User: The target is a helix-turn-helix transcriptional regulator from Nostocales: MPMRNRIKEFVDSRGMSVYQFWQETGISRTTAYNLYNHSAQYPARDVMDAICTRYNIQPDILLKWIPAQEPKNGN

The starting minibinder is: DKYKEIPKEVKDAADKTVKEVEGSVELIIAYMKALKKEIAKLQKEVDKASEEEKEDLYVALDALGYFFKGLTKALREKLAQ

A model of the two together, with the target as the first chain:
């Protein structure tokens, strides 16, 4: 899948736990853990809105595109 | 849906440990590193779990996250002194 979420990077950069993340954004617990641990999962529009609203960020910080041909090495 | 809450005794144990280590940046960081490893381990168990099993695993993950939050707060307060 060429699109990846960057939820793990965002949450880690802020020094938060996933518990704190879903508590602060109000998104479902299951969604928060899934997005954090599975970058191939895509946040729904309303989930993206909740995250961006809570932290006053633009959605581009939460997504990246990875060429399918690149070697999967490192993080 | 309403989620199973972190048991009070688990929150109390975490709060007690945070209070015991809050005076040492080194100990706080050591606990945070250990918690990150345990959280990653439990998340792998969630990926294998049945839907029925997932609830208890998520409660455990929330409990570790609660503890981590307390440690990050203690670290910020210590560094601000």

How does it sit on the target?

Model: Mainly through its third helix. Binder D62 nestles against the target's Y19 and W22, hydrogen-bonds to W22 and Y33, and forms a salt bridge with R29. Around it, binder Y58, L61 and Y66 cover target aromatic rings. Helix 2 reaches the target's N37 and H38, while the N-terminal loop lies against its Y19, W22 and R29. All structures and outcomes here are computed, not measured in an assay.

User: Evaluate G65Y as the first trial: better binder, worse binder, or equivalent?

Model: A far worse binder, by prediction. G65, in helix 3, hydrogen-bonds through its backbone to the target's S17, and with tyrosine there is no reliable bound arrangement. The helix probably sits too close to admit a ring. The starting design remains the current lead.

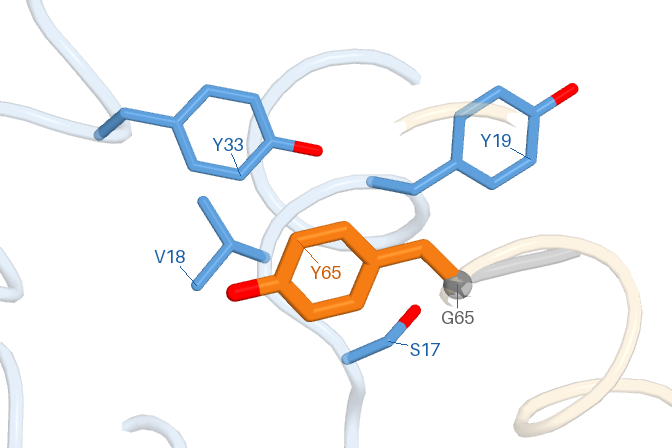
G65Y is overlaid on the earlier pose near target S17, Y19 and Y33, with the old side chain gray, the new one orange and target residues blue. The close-ups each come from a single predicted structure, whose polar contacts are dashed; the text goes by what most predictions agree on, which may be fewer bonds.

User: How would binding shift if the binder took on Y3E/M32K?

Model: It is predicted to strengthen, making this the current lead. In the loop, Y3 rests on target W22 and R29 and bonds to the R29 backbone; E3 simply rests on R29, whose positive charge may suit it. Position 32, in helix 2, has no lasting target contact either way, though the trial cannot apportion credit.

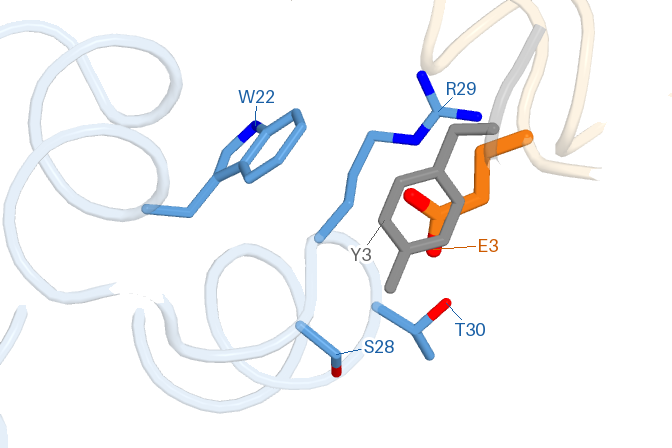
Y3E is shown with target W22 and R29.

User: What happens to binding if we go with Q43I/F68H?

Model: Predicted binding gets much weaker. In helix 2, isoleucine extends position 43's contact from target N37 to Y33 and Y36. In helix 3, however, F68's packing on target M16 and S17 gives way to a glancing histidine contact, and binder T72 loses its hydrogen bond to the target's G15 backbone. Those losses may outweigh the added packing.

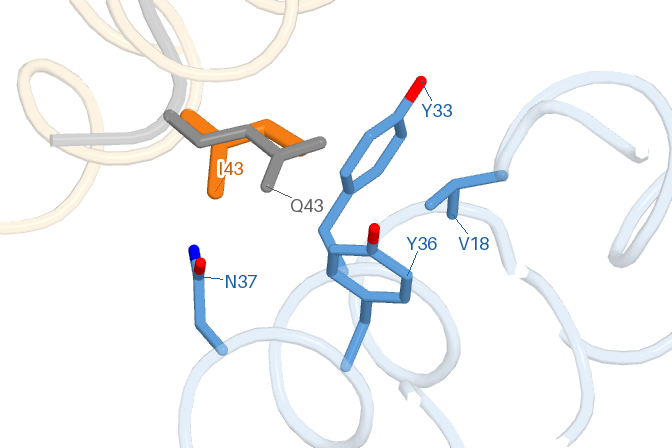
Q43I is shown with target Y33, Y36 and N37.

User: Is the effect of D47E/Y58L/K69D on affinity positive, negative, or null?

Model: Positive in the predictions, and all three join the current lead. E47, in helix 2, keeps the hydrogen bond to target H38, and L58 covers target R29 and Y33 as tyrosine does. Where K69 only leans on target Q20, D69 also hydrogen-bonds to S17 and its backbone. That plausibly helps, although no change is isolated. Meanwhile, binder F68's packing and T72's hydrogen bond slip away.

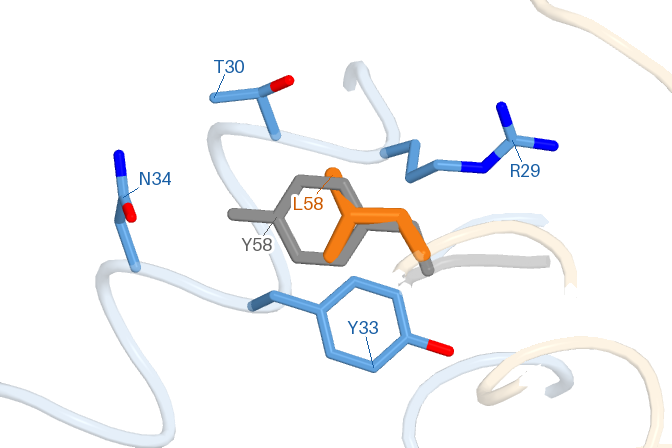
Y58L is shown with target R29 and Y33.

User: Explain whether L58K/Y66I/D69E gains or loses affinity compared with the current lead.

Model: It loses a great deal of predicted affinity and has no dependable placement. These helix 3 changes put a positive charge by target R29, remove the ring against target Y19, and lengthen the acid that bonds to target S17. Any could be responsible.

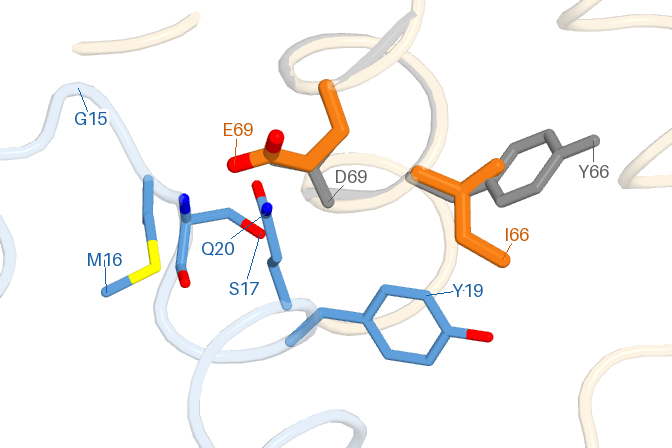
D69E and Y66I are overlaid on the earlier pose near target S17, Y19 and Q20.

User: Evaluate F68K/D69P: better, worse, or equivalent?

Model: Far worse as modelled, with no convincing complex. F68 only grazes target G15 and S17, so proline seems the likelier cause: it removes D69's bonds to S17 and may distort helix 3.

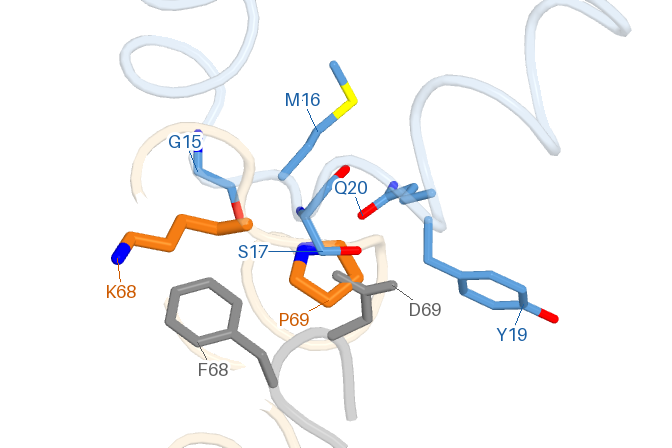
D69P and F68K are overlaid on the earlier pose near target G15, S17 and Q20.

User: How would binding shift with E3F/K4H?

Model: It is expected to weaken. In the current lead, loop residues E3 and K4 both hydrogen-bond with target R29; F3 merely lies against it and H4 brushes it. Binder D62 also loses its backbone hydrogen bond with target Y33. Gains elsewhere, including a salt bridge from binder K36 to target D12, apparently do not compensate.

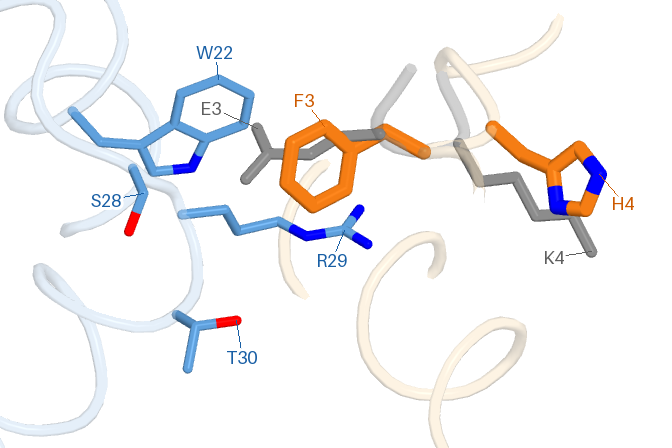
E3F and K4H are shown with target W22 and R29.

User: What happens if we go with F68I?

Model: Predicted binding improves, and this becomes the current lead. F68 skims target G15 and S17, while I68 makes no persistent contact, so local contacts do not explain it. Elsewhere, binder E3 gains a salt bridge with target R29, and Q43 gains packing and a hydrogen bond with target N37. The smaller side chain may let the binder settle better.

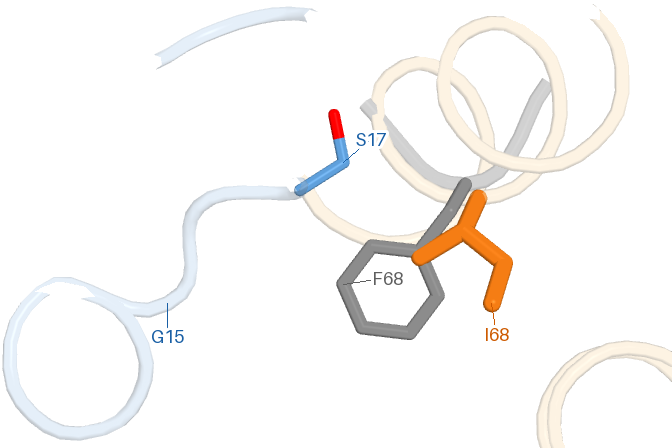
F68I is shown with target G15 and S17.

User: Is the effect of L61F/R76K positive, negative, or null?

Model: Strongly negative for computed affinity, leaving the binding mode uncertain. In helix 3, L61 sits against target Y33 and R76 hydrogen-bonds to the target's R14 backbone. Phenylalanine may crowd the former site, or the shorter lysine may miss the latter.

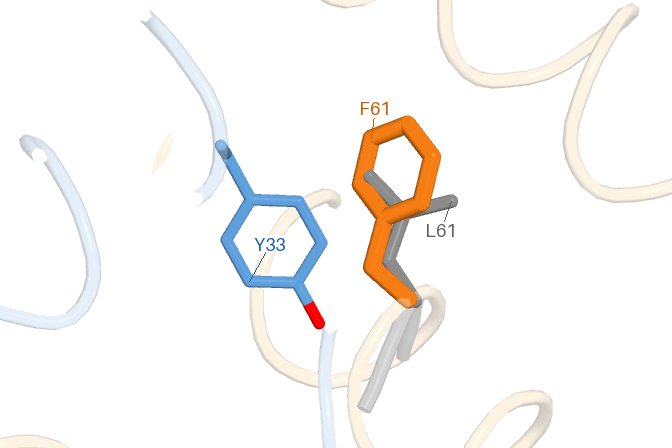
L61F is shown with target Y33.

User: Does E47S/V59I gain or lose affinity?

Model: It loses heavily in the predictions. Serine gives up E47's hydrogen bond to target H38, and binder Q43 lets go of target N37. Position 59, in helix 3, only grazes target R29 either way, which points toward the loss along helix 2.

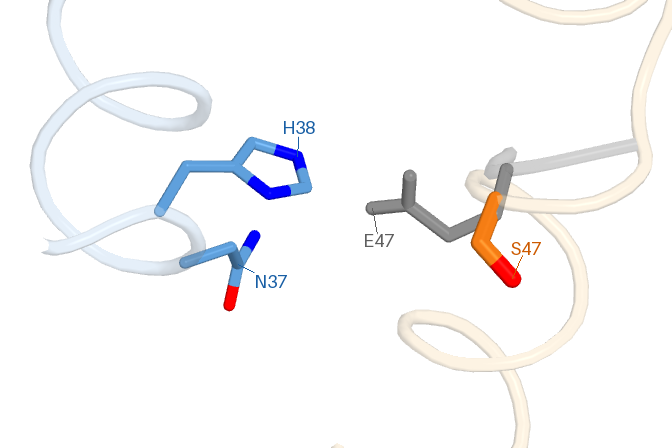
E47S is shown with target N37 and H38.

User: Evaluate I6D/L61M: better, worse, or equivalent?

Model: A much worse predicted binder. M61 keeps leucine's contact with target Y33, but D6 loses isoleucine's packing on target Y19. The binder shifts, and its E3 loses target W22 and its bonds to R29. A charge in place of a hydrophobic contact may unseat the loop.

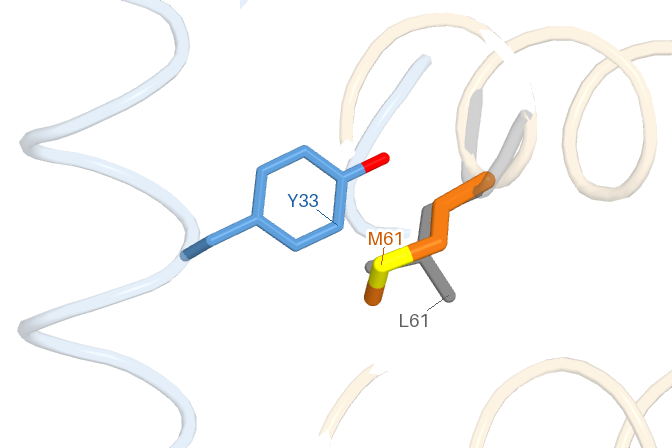
L61M is shown with target Y33.

User: How would binding shift with I6Y?

Model: It is predicted to weaken sharply, with no trustworthy docking. I6 fits against target Y19, and tyrosine is perhaps too bulky for that spot in the loop.

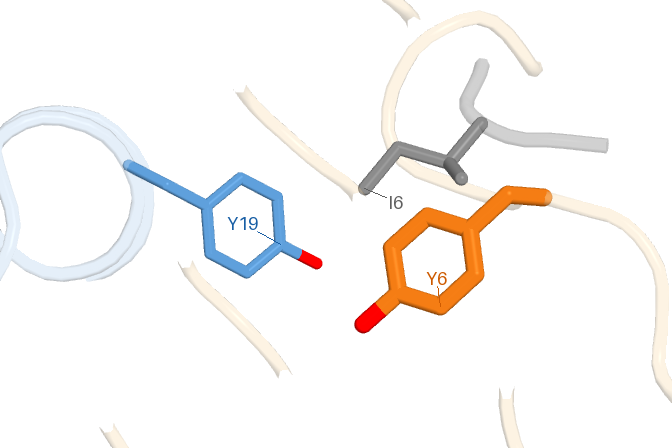
I6Y is shown with target Y19.

User: What happens if we go with E3Y/L58Y?

Model: Modelled binding gets weaker. The restored tyrosines keep the packing, and Y58 adds target T30. But Y3 lacks E3's salt bridge and hydrogen bond with target R29, and binder Q43 loses its bond to target N37. These polar links seem worth more than extra bulk.

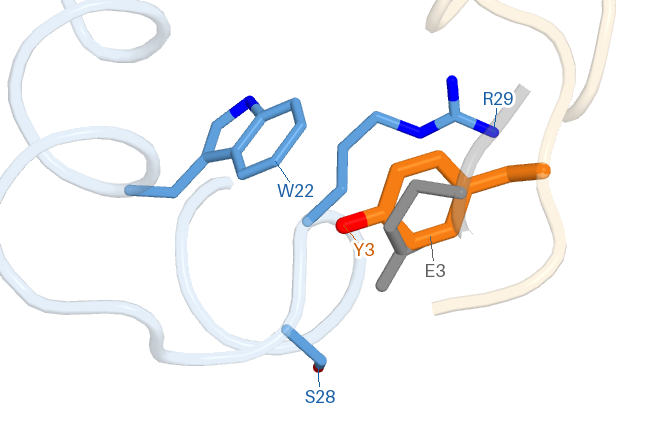
E3Y is shown with target W22 and R29.

User: Is the effect of Q43S/E47L/L58Q positive, negative, or null?

Model: Very negative, as predicted. Helix 2 loses its hydrogen bonds to target N37 and H38: S43 scarcely reaches N37, and L47 leans on N37 instead of bonding to H38. Q58 retains leucine's contacts, while binder R76 releases the target's R14 backbone. The lost bonds are a likely cause.

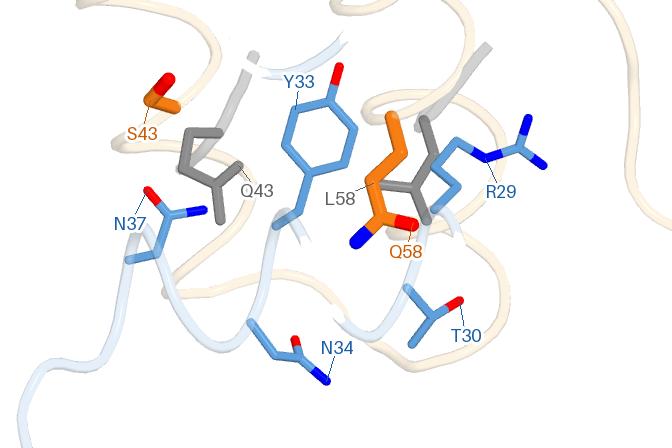
L58Q and Q43S are shown with target R29, Y33 and N37.

User: Explain whether E47Y gains or loses affinity.

Model: It loses much of its predicted affinity. E47 hydrogen-bonds to target H38, whereas Y47 finds no stable partner. This lone change supports the idea that the histidine favors a carboxylate here.

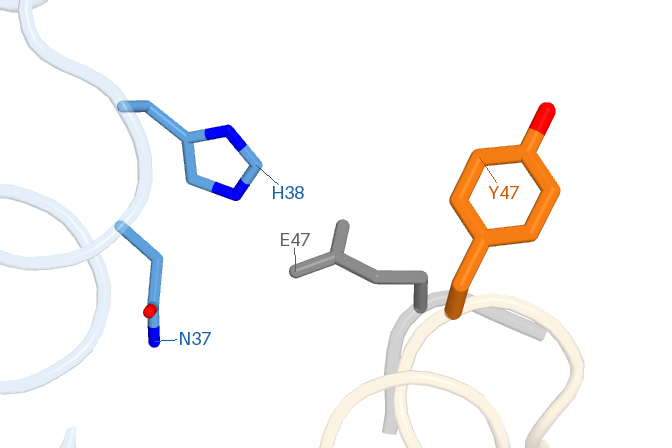
E47Y is shown with target N37 and H38.

User: Evaluate D69S: better, worse, or equivalent?

Model: Far worse by computation, without a well-defined complex. D69 bonds to both the side chain and backbone of target S17 and touches Q20. A short, neutral hydroxyl probably cannot reproduce that arrangement.

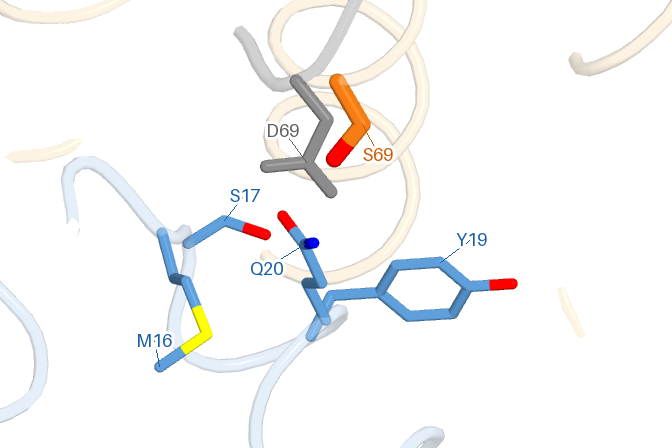
D69S is shown with target S17 and Q20.

User: How would binding shift with A40K/D69P?

Model: It is expected to weaken greatly, and the binder cannot be placed reliably. A40, in helix 2, has no regular target contact, while proline again removes D69's bonds to target S17. That could suffice, though lysine may contribute.

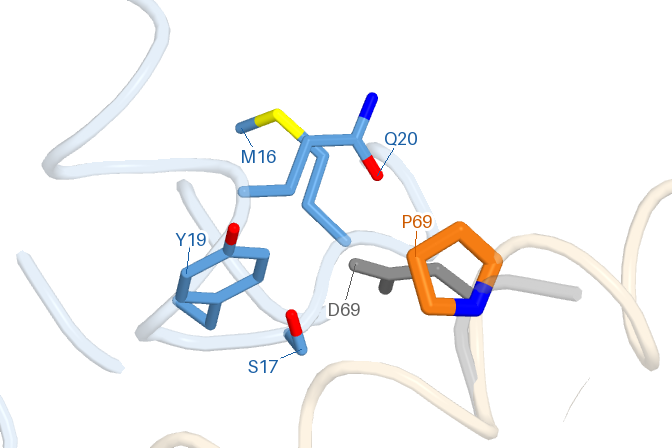
D69P is overlaid on the earlier pose near target S17 and Q20.

User: What happens if we go with E3L/I6L/D62E?

Model: Predicted binding gets far weaker, with no credible bound structure. L3 cannot form E3's salt bridge to target R29, L6 alters the shape facing target Y19, and E62 lengthens an acid fitted among target Y19, W22, R29 and Y33. Their effects cannot be separated.

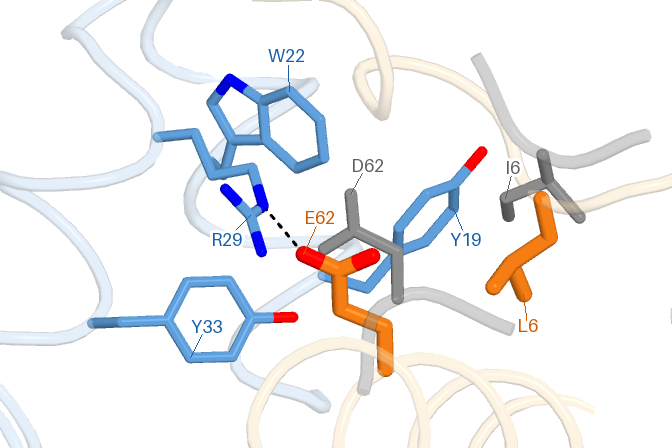
D62E and I6L are shown with target Y19, W22, R29 and Y33.

User: Which design comes out best overall?

Model: The one carrying Y3E/M32K/D47E/Y58L/F68I/K69D, predicted to bind far better than the start, with a confidently modelled interface: DKEKEIPKEVKDAADKTVKEVEGSVELIIAYKKALKKEIAKLQKEVEKASEEEKEDLLVALDALGYFIDGLTKALREKLAQ

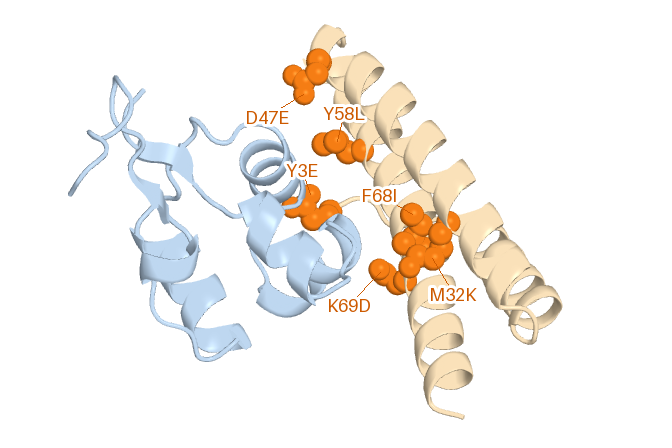
The final complex shows the target in pale blue and the binder in pale orange, with side chains that differ from the start as orange spheres.

User: What does this target want from a binder?

Model: The predictions favor well-placed acids: binder E3 at target R29, E47 at target H38, D69 at target S17, and D62 among target W22, R29 and Y33. The case for D62 rests mainly on its contacts, since it is never changed alone. Binder K4, Q43 and R76 add hydrogen bonds to target R29, N37 and R14, respectively.

They also favor close hydrophobic packing, with binder I6 and Y66 on target Y19 and binder L58 and L61 on target Y33, plus glycine at 65 and isoleucine over phenylalanine at 68. They disfavor tyrosine at binder positions 6 and 65 and giving up the acids at 47 and 69. Variants that replace E3 or put proline in helix 3 also fare worse, though always alongside other changes.